# Tuning a minibinder against a plant 5'-deoxynucleotidase

A methionine lies at the heart of this largely helical site on a flowering-plant 5'-deoxynucleotidase, with histidines on one side and charged residues on the other. The starting minibinder has 67 residues and meets the site mainly through its second helix. All structures and binding outcomes here come from computation, not measurement.

Target sequence: MAAEPSSSSPSSAVTSDTNTIHPPSSPVRDASPSPFSVIDFLSICHHLKTTKRTGWVRRDVKNPESIADHMYRMSLMALIAPDVPGLDRNKCIKMAIVHDIAEAMIGDITPMDGISKAEKSQREQAALEYMCKIIGEGSRGKEITELWTDYEANSSPEAKFVKDLDKVEMILQALEYEDEQGKDLDEFFQSTAGKFQTEIGKAWASEIVSRRNKN

Starting binder sequence: GIERLRREMEALLEEARRRKERGEMSNSSRVLQIRGQFEILLRELKGNEEARELLEELEEEARRIFQ

Computed backbone of the complex, before any changes:
């Protein structure tokens, strides 16, 4: 049986003018954000990459990690952690990516900035809401909001683990700066002592401290 | 307080104005950040009767800059 040529020309008869413009009859509840909104959101997130972590800046650490560097390594920590029954690894990875996302807008506020805890919390919440409005009321913004809120509330096993990863990443980075730059960053180790909530967090922190003591 | 917020918000608008004068307003990551930071601080002023005139002044100036 002879095969027909299969090159049907694509029609170029699409009219240059759309006459199918309809006002939406209702909002699309799960609509993907527009490319315009996506790029606006990602453009704000650029500041995570260019904002240095305030704790290191205040200690005159040279070339300190950005907020994005911190969040990325936490994501790797979640990725390589052992399996724990009842702990959702993918949620932990996403939560690490999201937990500091409000800092794209307002930076890394610390107690030394003279802003009350209540005011800091209000600014972080408002920043998150603003950024999620950019990408809309669809499932992506809802997921970001839920992950962030869970983390802030320390309410789930995932939140407890990711809060431990925040501390693990910080003391590992402190150890690296002590080794590379001769800094004394003991305050970061002291501030986390006794505050780990999970067995993995305690074990990883113990290993970091053990390495520090052998230096 | 209200005076710290005023200074913060005026600084944001001054930077935005300088960028507008240089033709640097479209699609800048920093301009998007400034708009968001301004809106966040504006929310802190809302509901404060003592700040009502300040709120109106800052909103009007922002409208002129971000049009």
């Amino acid at each position: 049986m002879a095969a027909e040529p299969s090159s049907s020309s694509p029609s170029s008869a699409v009219t240059s003018d759309t006459n199918t413009i309809h006002p939406p009859s209702s909002p699309v509840r799960d609509a993907s954000p527009s490319p315009f909104s996506v790029i606006d959101f990602l453009s704000i997130c650029h500041h995570l990459k260019t904002t240095k972590r305030t704790g290191w800046v205040r200690r005159d650490v040279k070339n300190p990690e950005s907020i994005a560097d911190h969040m990325y390594r936490m994501s790797l920590m979640a990725l390589i952690a052992p399996d724990v029954p009842g702990l959702d690894r993918n949620k932990c990875i996403k939560m690490a990516i999201v937990h500091d996302i409000a800092e794209a807008m307002i930076g890394d506020i610390t107690p030394m900035d003279g802003i009350s805890k209540a005011e800091k919390s209000q600014r972080e919440q408002a920043a998150l809401e603003y950024m999620c409005k950019i990408i809309g009321e669809g499932s992506r913004g809802k997921e970001i909001t839920e992950l962030w809120t869970d983390y802030e509330a320390n309410s789930s096993p995932e939140a407890k683990f990711v809060k431990d990863l925040d501390k693990v990443e910080m003391i590992l980075q402190a150890l690296e700066y002590e080794d590379e730059q001769g800094k004394d960053l003991d305050e970061f180790f002291q501030s986390t002592a006794g505050k780990f909530q999970t067995e993995i967090g305690k074990a990883w922190a113990s290993e970091i401290v053990s390495r520090r003591n052998k230096n | 307080g209200i005076e710290r917020l005023r200074r913060e918000m005026e600084a944001l608008l001054e930077e935005a104005r300088r960028r507008k004068e240089r033709g640097e307003m479209s699609n800048s990551s920093r301009v998007l950040q400034i708009r968001g930071q301004f809106e966040i601080l504006l929310r802190e002023l809302k509901g404060n009767e003592e700040a009502r005139e300040l709120l109106e002044e800052l909103e009007e100036e922002a409208r002129r800059i971000f049009q």

Each candidate makes one substitution in the binder and is compared with the baseline, the best design so far.

## 1. I40L

I40L seems to hurt predicted binding. The binder's I40, on helix 2, nestles among target M105, R123, A126 and A127. Leucine keeps only the alanines, while binder E8 loses its salt bridge to R123 and binder R43 leaves A126. Leucine is equally greasy but branches farther from the backbone, so shape probably matters here.

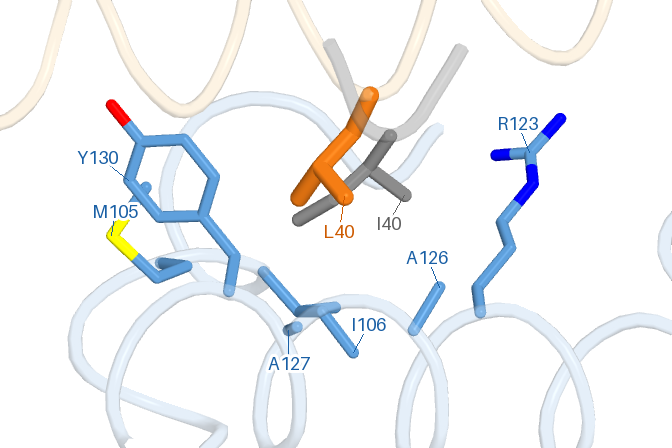
I40L near target M105, R123, A126 and A127, with the old side chain gray, the new one orange and target residues blue. Here and below, any dashes link polar atoms that lie close in one sampled model; a bond that most other predictions lack is treated as absent in the text.

## 2. L32E

When L32E is introduced into the baseline, predicted binding is weakened. Binder L32, on helix 2, rests against target D40 and I44, whereas glutamate only grazes target M105 and Y130. An acid is probably a poor neighbor for an aspartate and an isoleucine, and new contacts from binder L41 and E44 do not compensate.

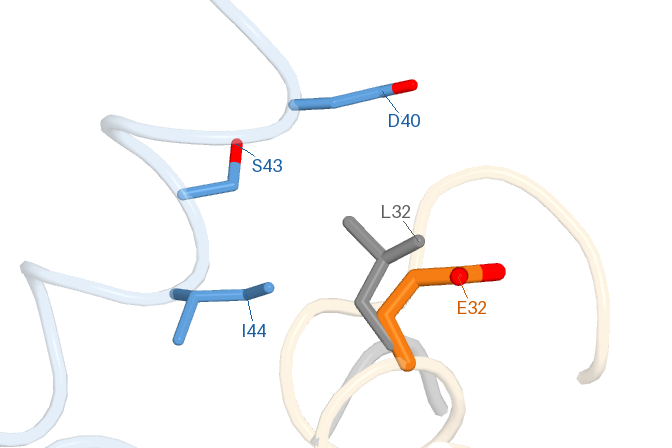
L32E beside target D40, S43 and I44.

## 3. E44Q

Our model suggests that E44Q hardly affects recognition of the target. Binder E44, on helix 2, forms a salt bridge with target R123 but sits near the like charge of target E119. Glutamine simply leans on E119, and binder L41 settles against R123. Removing an attraction and a repulsion together may roughly cancel out.

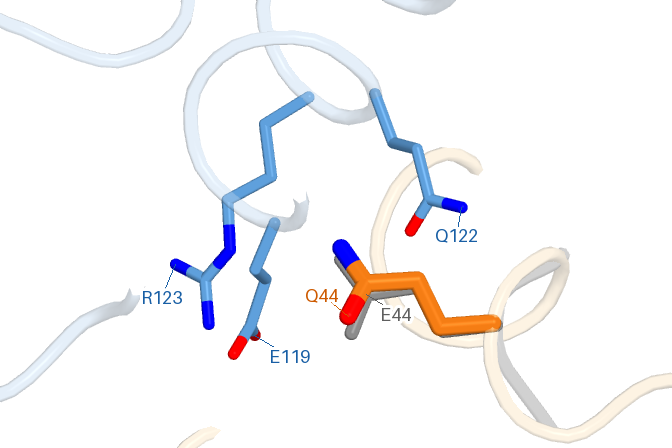
E44Q with target E119, Q122 and R123.

## 4. I40Q

Predicted binding after I40Q is much weaker. The model cannot place this candidate reliably, so its contacts are unknown. A polar amide plausibly fits badly where isoleucine meets the target's methionine and alanines.

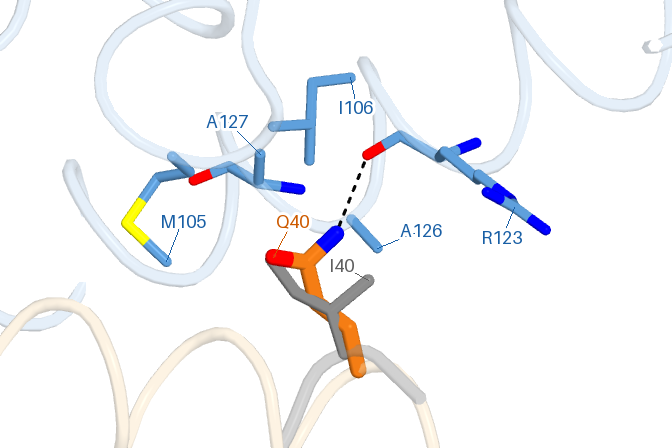
I40Q with target M105, I106, R123, A126 and A127.

## 5. Q37I

Q37I appears to hurt modelled binding badly. Binder Q37, on helix 2, touches target M105 and hydrogen-bonds to its backbone. Isoleucine keeps the touch and reaches target I109, but cannot make that bond. Binder S29 also loses its hydrogen bond to target S43. Added packing, including some from binder L12 and L41, apparently cannot replace these polar links.

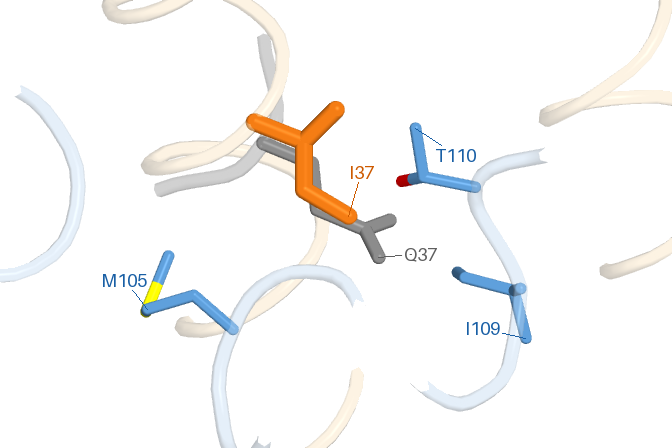
Q37I near target M105, I109 and T110.

## 6. L41M

With L41M in the baseline, predicted binding is essentially unchanged. Binder L41, on helix 2, only brushes target R123, and methionine just skims R123 and I109. The salt bridge from binder R4 to target E119 disappears at no evident cost, suggesting that this edge is forgiving.

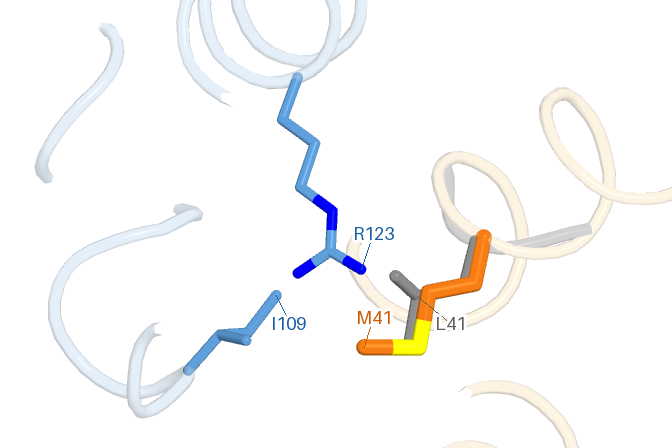
L41M near target I109 and R123.

## 7. I40P

The model suggests that I40P severely hinders recognition of the target. No dependable bound arrangement emerges. Proline lacks isoleucine's reach toward target M105 and the alanines, and its missing backbone NH may disrupt the binder's main contact helix.

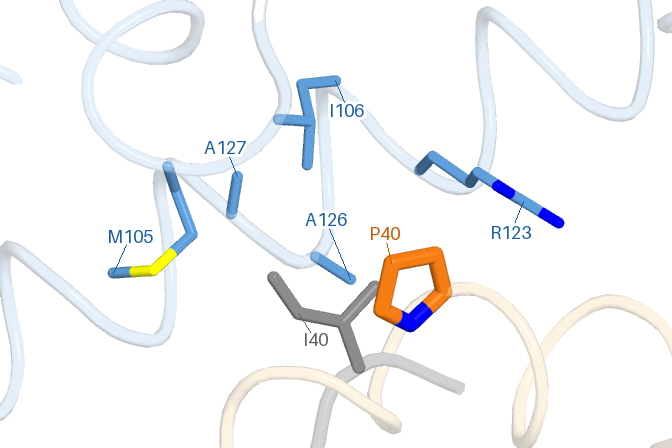
I40P, laid onto the earlier design's pose, with target M105, R123, A126 and A127.

## 8. S29T

Binding after S29T is predicted to be far weaker. Binder S29, early in helix 2, touches target S43 and H46. It hydrogen-bonds to the backbone of S43 and, through its own backbone, to target H47. Threonine contacts the same residues but loses both bonds, perhaps because its extra methyl group crowds a tight spot. A new hydrogen bond from binder Q33 to H47 does not rescue it.

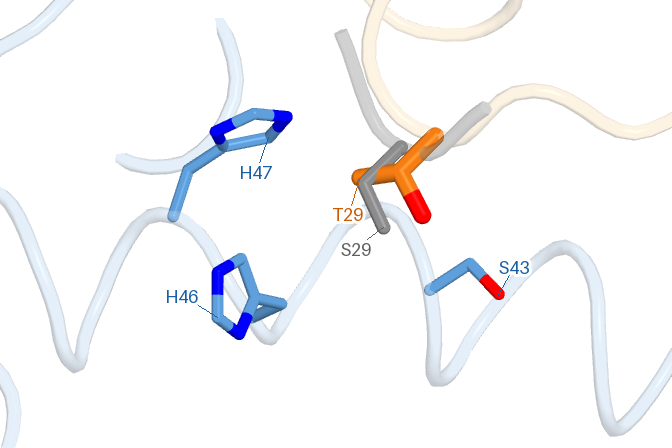
S29T among target S43, H46 and H47.

## 9. Q33E

Q33E seems to do great harm to predicted binding. Binder Q33, on helix 2, lies against target H47 and M105 and hydrogen-bonds to the backbone of target A104. The candidate's placement is too uncertain to read. Glutamate has a similar shape, but it adds a charge and cannot donate a hydrogen bond to a backbone carbonyl, either of which could explain the loss.

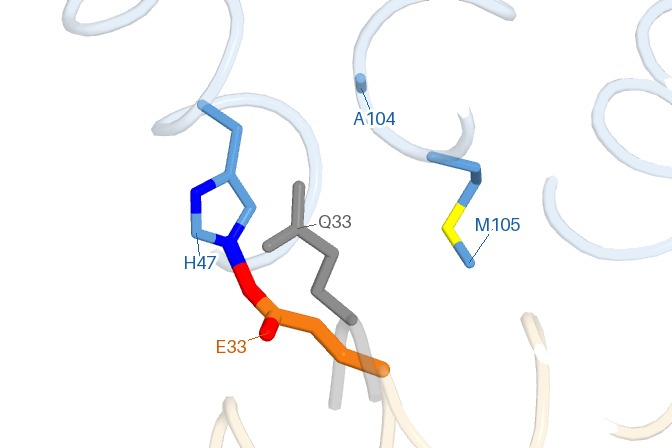
Q33E with target H47, A104 and M105.

## 10. R43N

Introducing R43N leaves computed binding about the same. Binder R43, on helix 2, touches target A126 and forms a salt bridge with target E129, while the shorter asparagine makes no lasting contact. Salt bridges exposed to water often contribute little, which may be the case here.

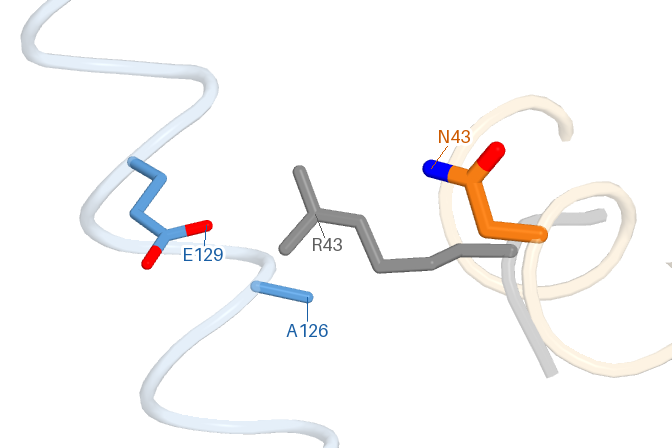
R43N near target A126 and E129.

## 11. L32I

Our model suggests that L32I strongly hinders recognition of the target. Isoleucine meets target D40 and I44 just as leucine does, so the contacts do not explain the drop. Branching next to the backbone may suit this helical position poorly.

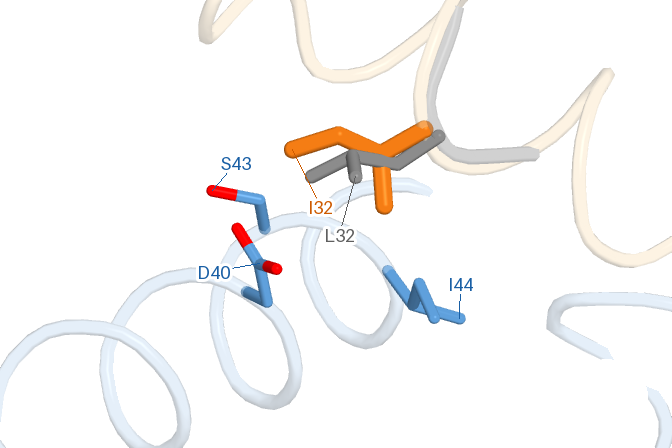
L32I beside target D40, S43 and I44.

## 12. E44F

Predicted binding after E44F is stronger. In place of glutamate's mixed charge interactions, phenylalanine lies against target E119, Q122 and R123. Binder L41 gains contact with R123 as binder I40 loses it. Since neutral glutamine makes little difference here, the benefit probably comes from the broad ring covering the carbon-rich stems of these polar side chains. This candidate becomes the baseline.

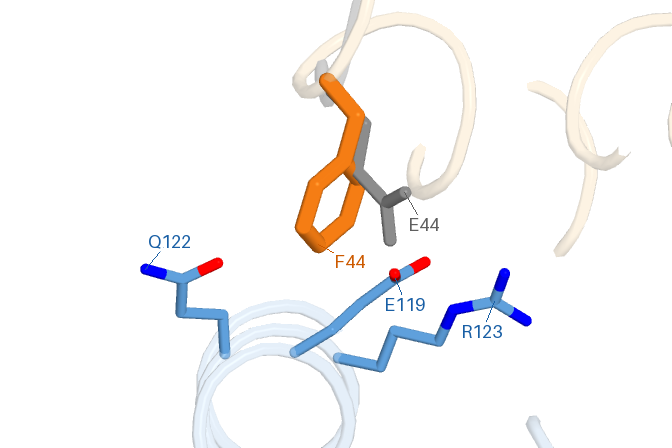
E44F with target E119, Q122 and R123.

## 13. L5M

L5M seems not to matter for predicted binding. On helix 1 of the binder, leucine and methionine alike only graze target E119 and R123. Binder L41 slips off R123 and binder F44 off E119, with no apparent penalty. The baseline stays as it is.

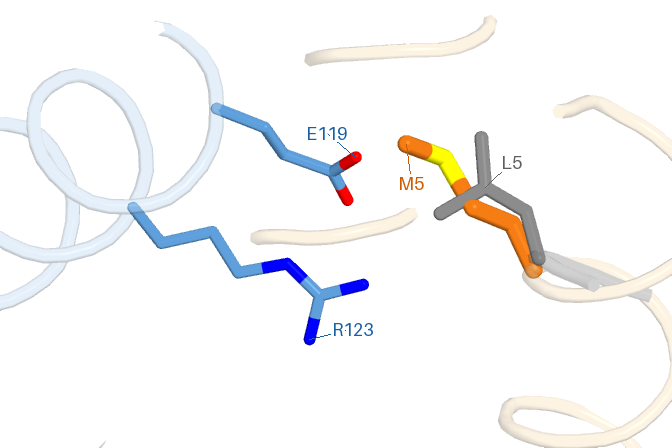
L5M near target E119 and R123.

## 14. N27H

When N27H is added to the baseline, predicted binding improves. Binder N27, in the loop before helix 2, makes only glancing contact with target F36. Histidine rests against F36 and target D40 and hydrogen-bonds to D40. A ring that is both flat and polar plausibly suits this pairing of an aromatic and an acid. The substitution is carried forward alongside E44F.

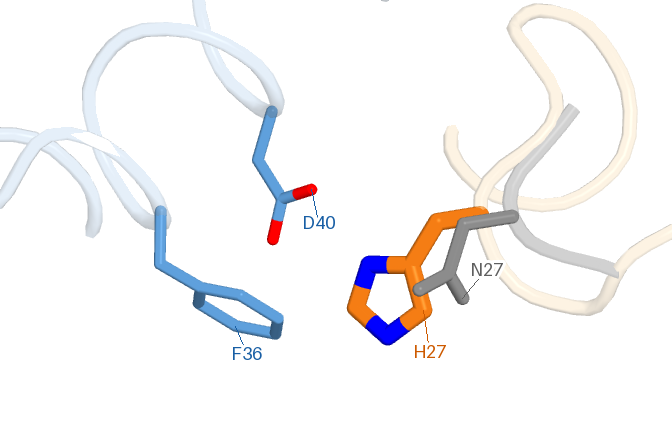
N27H with target F36 and D40.

## 15. G1S

The model suggests that G1S does not affect recognition of the target. Neither glycine nor serine makes a persistent target contact from the binder's N-terminus, so the substitution probably has little to act on. It is not kept.

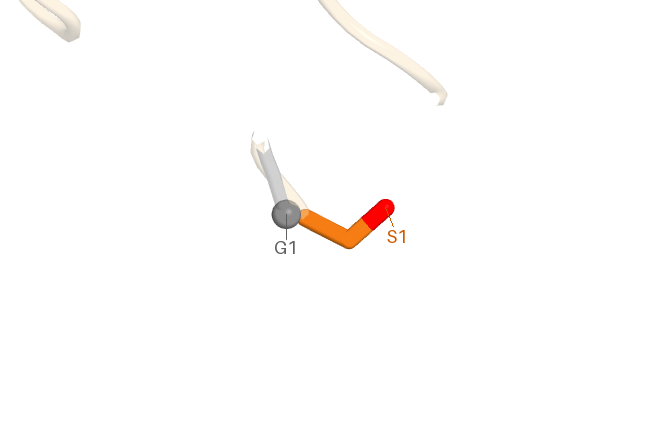
G1S, with no target residue close enough to be drawn.

## What this target wants

The best design overall carries E44F and N27H. It is predicted to bind far better than the starting design, and its interface is modelled with confidence.

Final binder sequence: GIERLRREMEALLEEARRRKERGEMSHSSRVLQIRGQFEILLRFLKGNEEARELLEELEEEARRIFQ

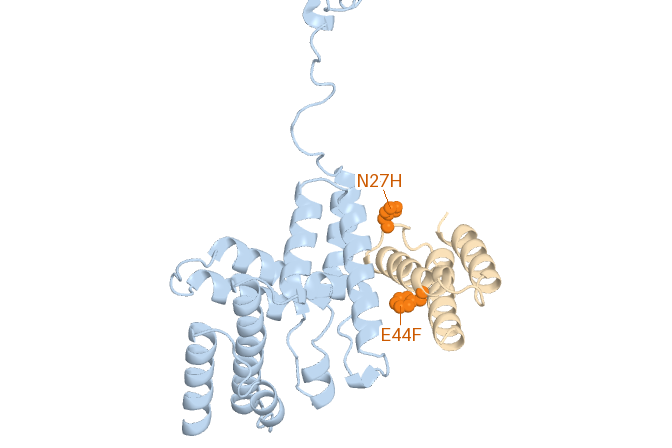
The final complex, with the target pale blue, the binder pale orange and the side chains that differ from the start as orange spheres.

The predictions favor preserving the middle of the interface on binder helix 2. S29, Q33 and Q37 hydrogen-bond to the target backbone at S43, A104 and M105, respectively, and appear to need a small hydroxyl side chain at 29 and neutral amides at 33 and 37. The hydrophobic positions favor particular shapes: leucine at 32 against target D40 and I44, and isoleucine at 40 against target M105, A126 and A127.

The predicted gains come from rings at either end of this stretch: histidine at binder position 27 against target F36 and D40, and phenylalanine at 44 across target E119, Q122 and R123. Binder positions 1, 5, 41 and 43 tolerate the substitutions tried.

The predictions argue against acids at binder positions 32 and 33, glutamine or proline at 40, and trading the hydrogen bond at 37 for hydrophobic contact. Even the conservative-looking S29T, L32I and I40L are predicted to weaken binding.